Engineer: How can a small helical binder grip a surface that mixes greasy leucine, valine and aromatic side chains with charged and polar ones? Our target is a putative nucleic-acid-binding protein from Rhizobiaceae.

Target sequence: MTTITIDTNILFRILLKDGSDQWQRAARLLQSHRVVIIPTVLLETEWVLRSVAKYSRSRVMHLFQAIMASHDFVIAERNGIEKALAAFEAGMDLADALHLCLSDEATMFVTFDRDLVRRARRHSPNASVELADLL

Starting minibinder, 76 residues: NLILRIFENAKKELGEILREIDDEEAQEAFEDFLDKFEDFKEAVANGESDEVIDRRMTAVLRSLRRLYRILRRLRQ

Co-folded model of the target and the binder:
């Protein structure tokens, strides 16, 4: 069984199940391949669902939790994405959560953004984060 | 077709927002979205290839990303 990585358009169609020929083609990919989801595709998909489709944060979390639990998908950077989704569910912006949670554990995540540091310490307290101003 | 309905709803909502905005860049971005959405609708209606429909969908999403970025800036 061949392993493939899918783009945002394919993932979005899979999640919406819109009945189109393209949805049917996307669904058949899951039947015949190991399907990899990478972090940038997940982030773009969240934006499409939230900003364009107007899904709530909780509805997006429900869909993404189903993706993480599904045997149909291989999740690249799984541990970092799980931590980022926990922070996202708690209220953190998903892009910020991914930057923080995908950063090398041997390093410190550094930013000029005081609000990001405050939210990171609240929602992902085990992450190493610091203001650039204090270095 | 749920994607078509999602894009149609975005068109209606953005049309209402853009009626109240006197910003040239925002109006140009909205017109670009309208053009890309019409192209996408035509490709779907005509049963164009998966490649054409996917390319047209990508163009719609990119135009919407640009427009929402402009609108966020104007709110600041």

Analyst: It has to cover the nonpolar patches without stranding polar groups, and it faces them with helices 1 and 3. All structures and binding outcomes here are computed, not measured. Each candidate alters the baseline, the best binder so far, and replaces it only if predicted to bind better.

Engineer: How does Asp50→Ile + Leu64→Thr look for binding?

Analyst: Poor; predicted binding deteriorates. In helix 3, Ile50 packs against target Arg25, which aspartate only grazed, but the smaller, polar Thr64 loses leucine's packing on target Val52. Binder Leu2 and Ile6 also shed contacts. Lost nonpolar coverage may outweigh the gain.

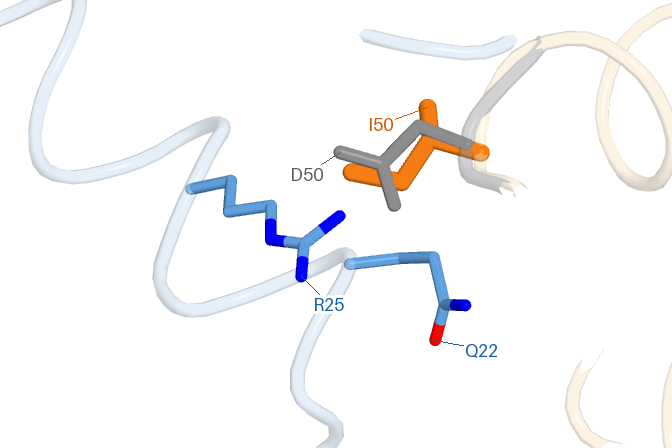
Asp50→Ile beside target Gln22 and Arg25, with the old side chain gray, the new one orange and target residues blue. Here and below, any dashes link polar atoms that lie close in one sampled model; the text counts only contacts that most of the models share.

Engineer: My colleague thinks Leu61→Phe + Tyr68→His binds more poorly than the baseline. Is that so?

Analyst: Yes, far more poorly in the prediction. In helix 3, Leu61 rested on target Val48, while Tyr68 brushed the area around target Trp47. No reliable arrangement emerges, so crowding by the rigid phenylalanine is only a guess.

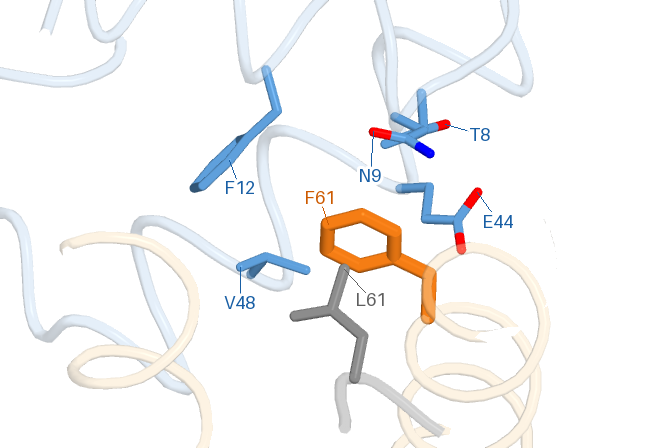
Leu61→Phe with target Asn9, Phe12, Glu44 and Val48.

Engineer: True or false: Ile3→Ala + Thr58→Ser would favor binding.

Analyst: False; it is expected to disfavor binding strongly. Ile3 in helix 1 covered target Leu16, and Thr58 in helix 3 hydrogen-bonded to target Asn9. The placement becomes uncertain. Serine keeps a hydroxyl, but both changes remove carbon that may support the fit.

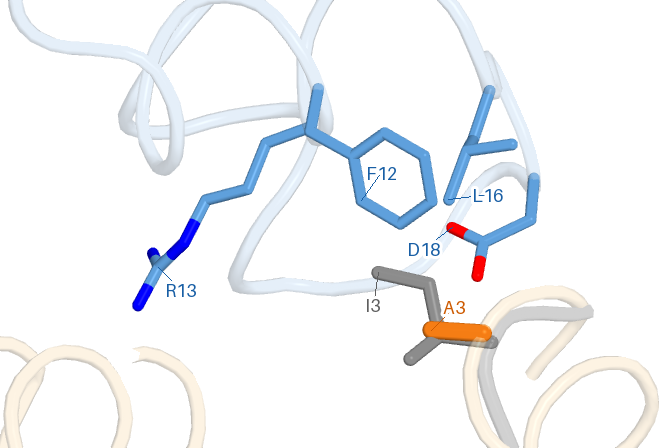
Ile3→Ala with target Phe12, Arg13, Leu16 and Asp18.

Engineer: Does Ile6→Phe + Glu20→Asp outperform the baseline?

Analyst: No, it is predicted to underperform badly, with no dependable docking. Both sit in helix 1, where Glu20 had no steady target contact and Ile6 nestled against target Leu16, Val52 and Ala53. A ring may not fit there.

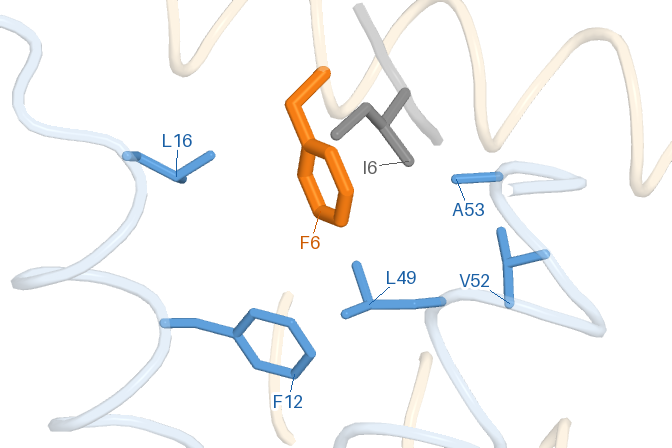
Ile6→Phe among target Phe12, Leu16, Val52 and Ala53.

Engineer: Is binding preserved, improved or reduced following Asn1→Lys + Arg65→Ile?

Analyst: Greatly reduced, as modelled, and the position is unresolved. Terminal Asn1 hardly touched the target, but Arg65 in helix 3 paired with target Glu44 and lay against Trp47. Isoleucine offers neither that charge nor that reach.

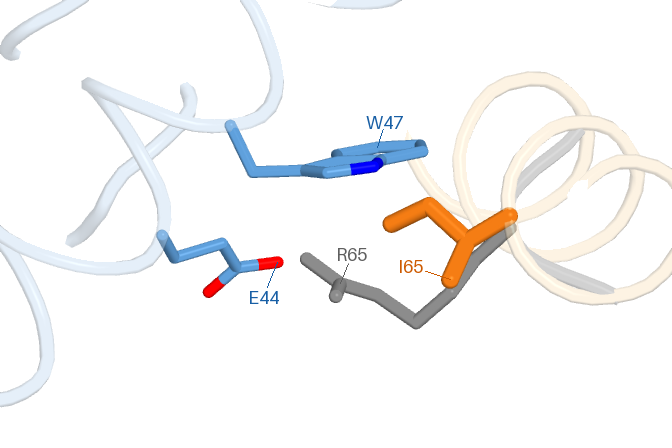
Arg65→Ile, overlaid on the earlier design's pose, with target Glu44 and Trp47.

Engineer: How does Asn1→Ser + Leu61→Ala look?

Analyst: Very poor; computed binding falls steeply, with no trustworthy pose. Asn1 was peripheral, so I suspect alanine is too short to cover target Val48 as leucine did.

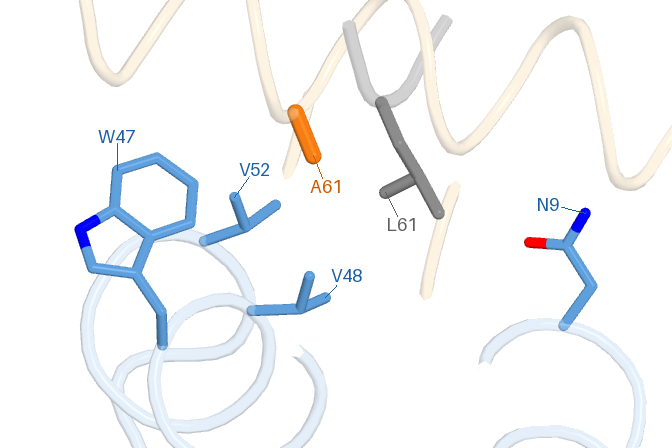
Leu61→Ala with target Asn9, Trp47, Val48 and Val52.

Engineer: Is my colleague right that Glu13→Tyr + Ile53→Val weakens binding?

Analyst: Yes, severely, according to the prediction, which cannot settle on a complex. Glu13 in helix 1 formed a salt bridge with target Lys54, which neutral tyrosine cannot replace. Ile53 in helix 3 only skimmed target Arg13 and Gln22, though shortening it could matter too.

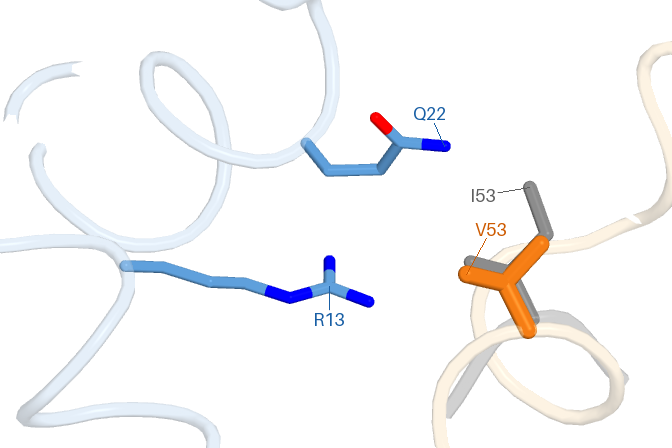
Ile53→Val near target Arg13 and Gln22.

Engineer: True or false: Phe40→Tyr + Leu64→Lys would favor binding.

Analyst: False; predicted binding suffers heavily and the orientation is unclear. Phe40 in helix 2 made no lasting target contact. Leu64 covered target Val52, where lysine's charge would probably be costly to bury.

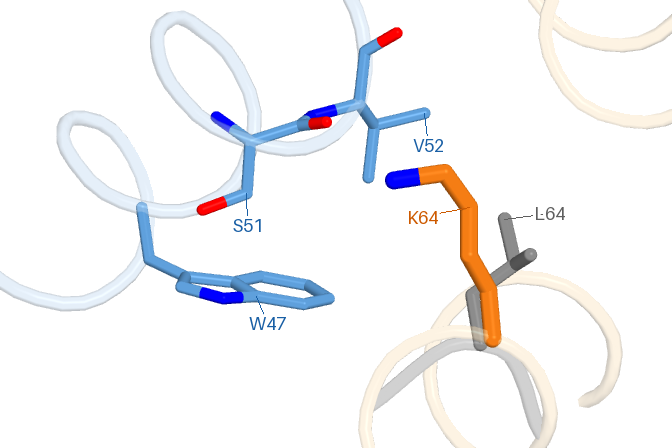
Leu64→Lys, overlaid on the earlier design's pose, with target Trp47, Ser51 and Val52.

Engineer: Does Ile6→Phe + Arg65→Ile outperform the baseline?

Analyst: No, it is expected to fall far short, without a credible placement. It alters both the packing around target Leu16 and the pairing with target Glu44. Each change has appeared before, but never alone, so the blame stays unassigned.

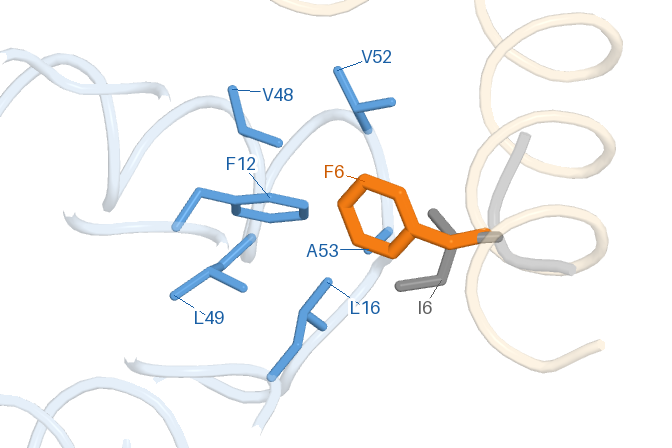
Ile6→Phe with target Phe12, Leu16, Val48, Val52 and Ala53.

Engineer: Is binding preserved, improved or reduced after Asp54→Thr + Tyr68→Leu?

Analyst: Sharply reduced, in the prediction. Asp54 in helix 3 hydrogen-bonded to target Asn9, despite the like charge of target Asp7 nearby. Threonine removes that repulsion but may bond less well, while leucine gives up the ring near target Trp47. The docking is too uncertain to tell.

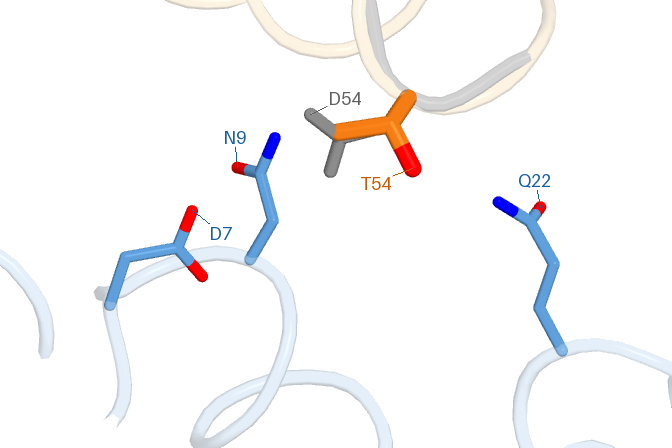
Asp54→Thr, overlaid on the earlier design's pose, with target Asp7, Asn9 and Gln22.

Engineer: How does Met57→Leu + Thr58→Ser look?

Analyst: Poor; modelled binding deteriorates greatly. In helix 3, Ser58 keeps the hydrogen bond to target Asn9. Leu57 still touches Asn9 but misses target Phe12, which the longer methionine reached, and binder Leu2 leaves target Asp18. These modest losses don't fully explain the drop.

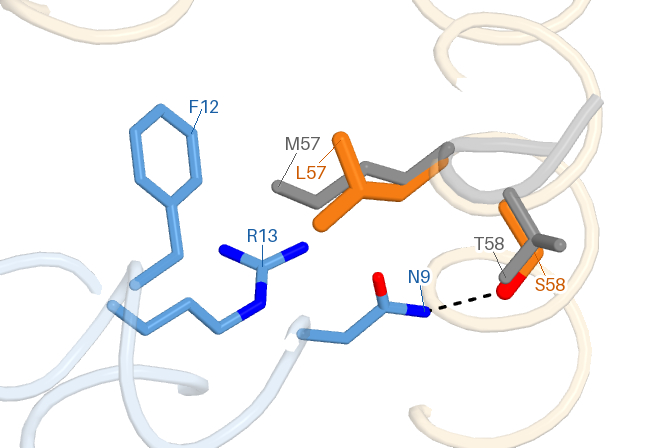
Met57→Leu + Thr58→Ser with target Asn9, Phe12 and Arg13.

Engineer: My colleague expects Asn1→His + Leu61→Tyr to bind more poorly. Do you agree?

Analyst: Yes, the prediction is far worse. His1 stays marginal. Tyr61 retains target Val48, reaches Phe12 and hydrogen-bonds to Asn9, while binder Asp50 and Asp54 gain salt bridges to target Arg13. But Asp54 loses a hydrogen bond to Asn9, and binder Leu2 and Ile6 lose packing. The ring may buy new contacts by displacing better ones.

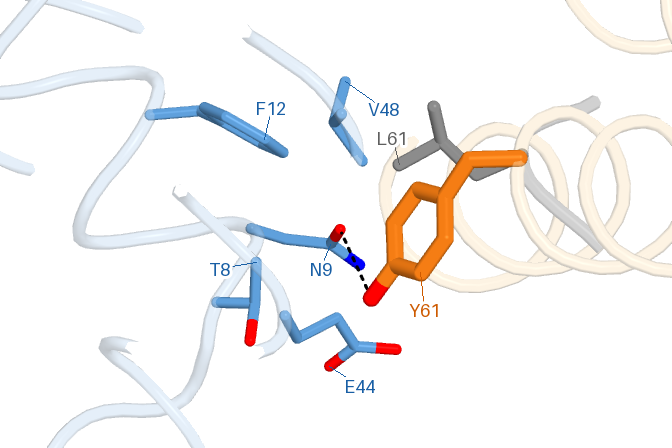
Leu61→Tyr with target Asn9, Phe12, Glu44 and Val48.

Engineer: True or false: Ile6→Lys + Arg65→Thr would favor binding.

Analyst: False; computed binding is much weaker, with no convincing arrangement. Lysine would bring charge to isoleucine's nonpolar seat by target Leu16 and Val52, and threonine cannot form a salt bridge with target Glu44. Either could hurt.

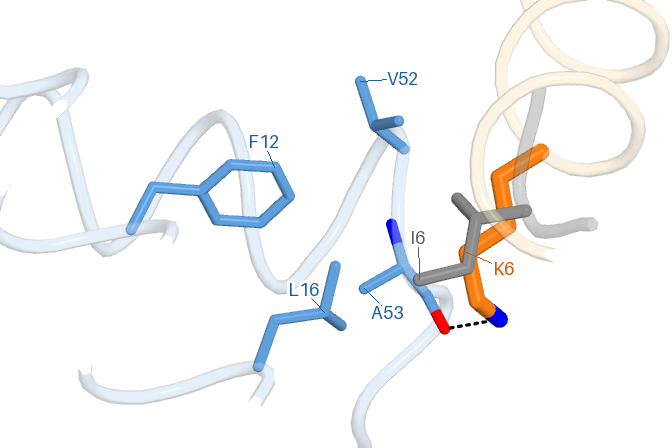
Ile6→Lys among target Phe12, Leu16, Val52 and Ala53.

Engineer: Does Asn1→His + Asp54→Leu outperform the baseline?

Analyst: No, it is predicted to do much worse, and its position is undetermined. Asn1 contributed little contact, whereas leucine's side chain cannot hydrogen-bond to target Asn9 as aspartate can. The starting design remains the baseline.

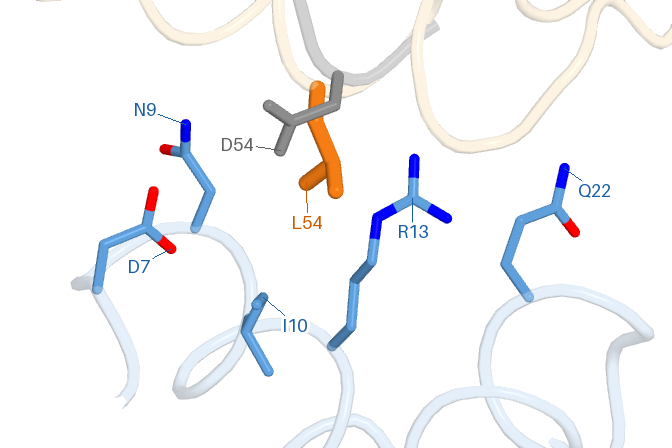
Asp54→Leu with target Asp7, Asn9, Arg13 and Gln22.

Engineer: Is binding preserved, improved or reduced following Leu2→Lys + Tyr68→Phe?

Analyst: Improved, in the prediction, so both changes enter the baseline. Leu2 in helix 1 leaned on target Leu16 and Asp18. Lys2 keeps the Asp18 contact and hydrogen-bonds to the Leu16 backbone, despite target Arg59's positive charge nearby. Phe68 packs on target Trp47 and Ser51, which tyrosine only brushed. Binder Asp50 gains a hydrogen bond to target Gln22, while Asp54 loses its backbone bond with target Asn9. Either change could be responsible.

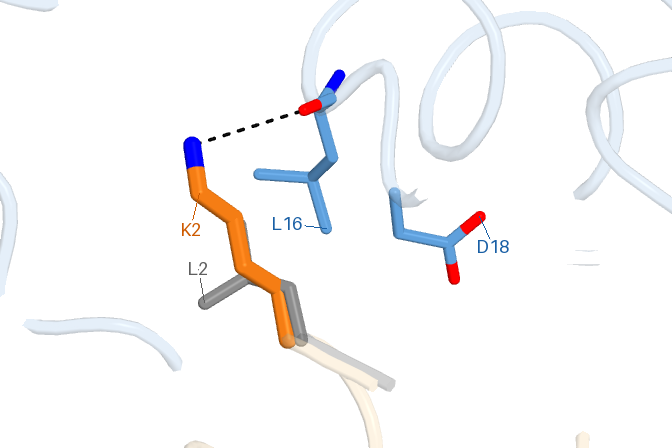
Leu2→Lys beside target Leu16 and Asp18.

Engineer: How does Ile3→Glu + Ile53→Val look?

Analyst: Poor; expected binding drops a long way, so neither is kept. Baseline Ile3 spans target Phe12, Arg13 and Leu16. Glu3 keeps Leu16 and forms a salt bridge with Arg13, as does binder Asp54, but Phe12 packing goes. Val53 loses isoleucine's contact with target Gln22, and hydrogen bonds from binder Asp50 and Asp54 disappear. The new charge pairs apparently cannot compensate.

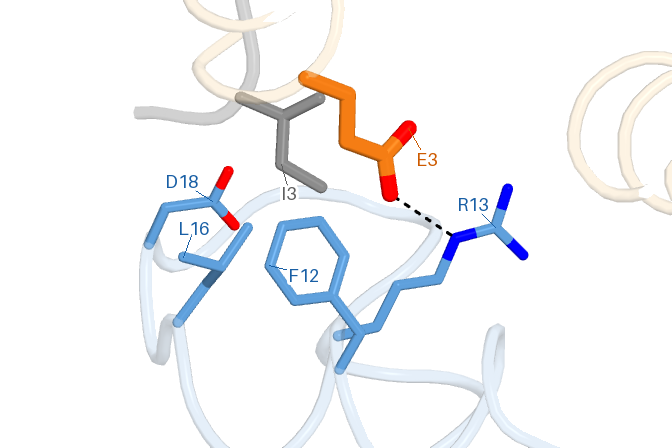
Ile3→Glu with target Phe12, Arg13, Leu16 and Asp18.

Engineer: Is my colleague right that Ala10→Ser + Phe68→Tyr binds more poorly?

Analyst: No, it is predicted to bind more strongly, and both changes stay. Ser10 in helix 1 grazes target Val52, where alanine had no steady contact. The restored Tyr68 trades packing on target Trp47 and Ser51 for a hydrogen bond to target Lys54, and binder Leu61 now also reaches Val52. The hydroxyl may help, but the starting design had it too, so context probably matters.

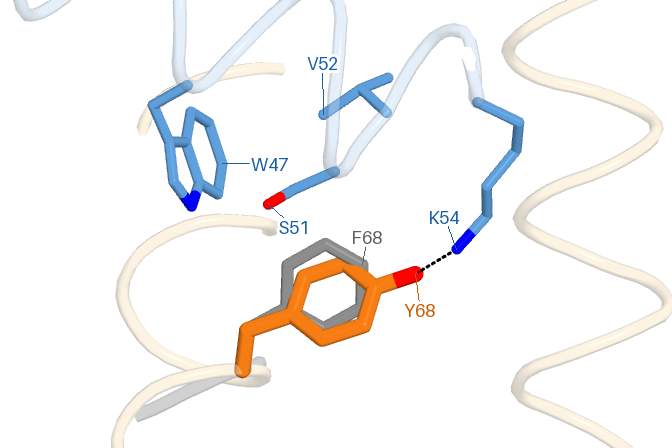
Phe68→Tyr with target Trp47, Ser51, Val52 and Lys54.

Engineer: Which design comes out best overall?

Analyst: That last candidate, with a confidently modelled interface and far better predicted binding than the start. Its net changes are Leu2→Lys + Ala10→Ser, neither tested alone.

Final sequence: NKILRIFENSKKELGEILREIDDEEAQEAFEDFLDKFEDFKEAVANGESDEVIDRRMTAVLRSLRRLYRILRRLRQ

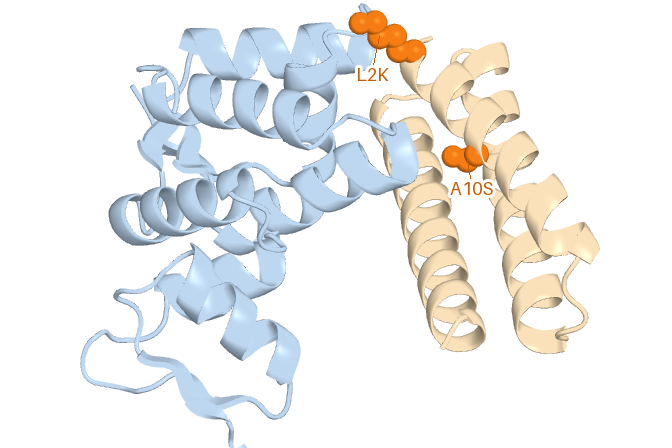
The final complex, with the target pale blue, the binder pale orange and side chains that differ from the start as orange spheres.

Engineer: So what does this target want from a binder?

Analyst: The predictions favor a nonpolar center: binder Ile3, Ile6, Phe7, Leu61 and Leu64 covering target Phe12, Leu16, Val48 and Val52, with Met57 alongside. Around it they favor matched polar groups: binder Lys2 at the target's Leu16 backbone, Glu13 and Tyr68 at Lys54, Asp50 at Gln22 and Arg25, and Asp54 and Thr58 at Asn9. Binder Ile53 packs on target Gln22, and the long Arg65 lies against target Trp47, although its salt bridge is absent from the final model.

Since changes came in pairs, the cautions are inferences. The predictions argue against rings at binder positions 6 and 61, shrinking or charging the nonpolar center, and removing Asp54's carboxylate. They also discourage chasing salt bridges to target Arg13 at the expense of existing packing and hydrogen bonds.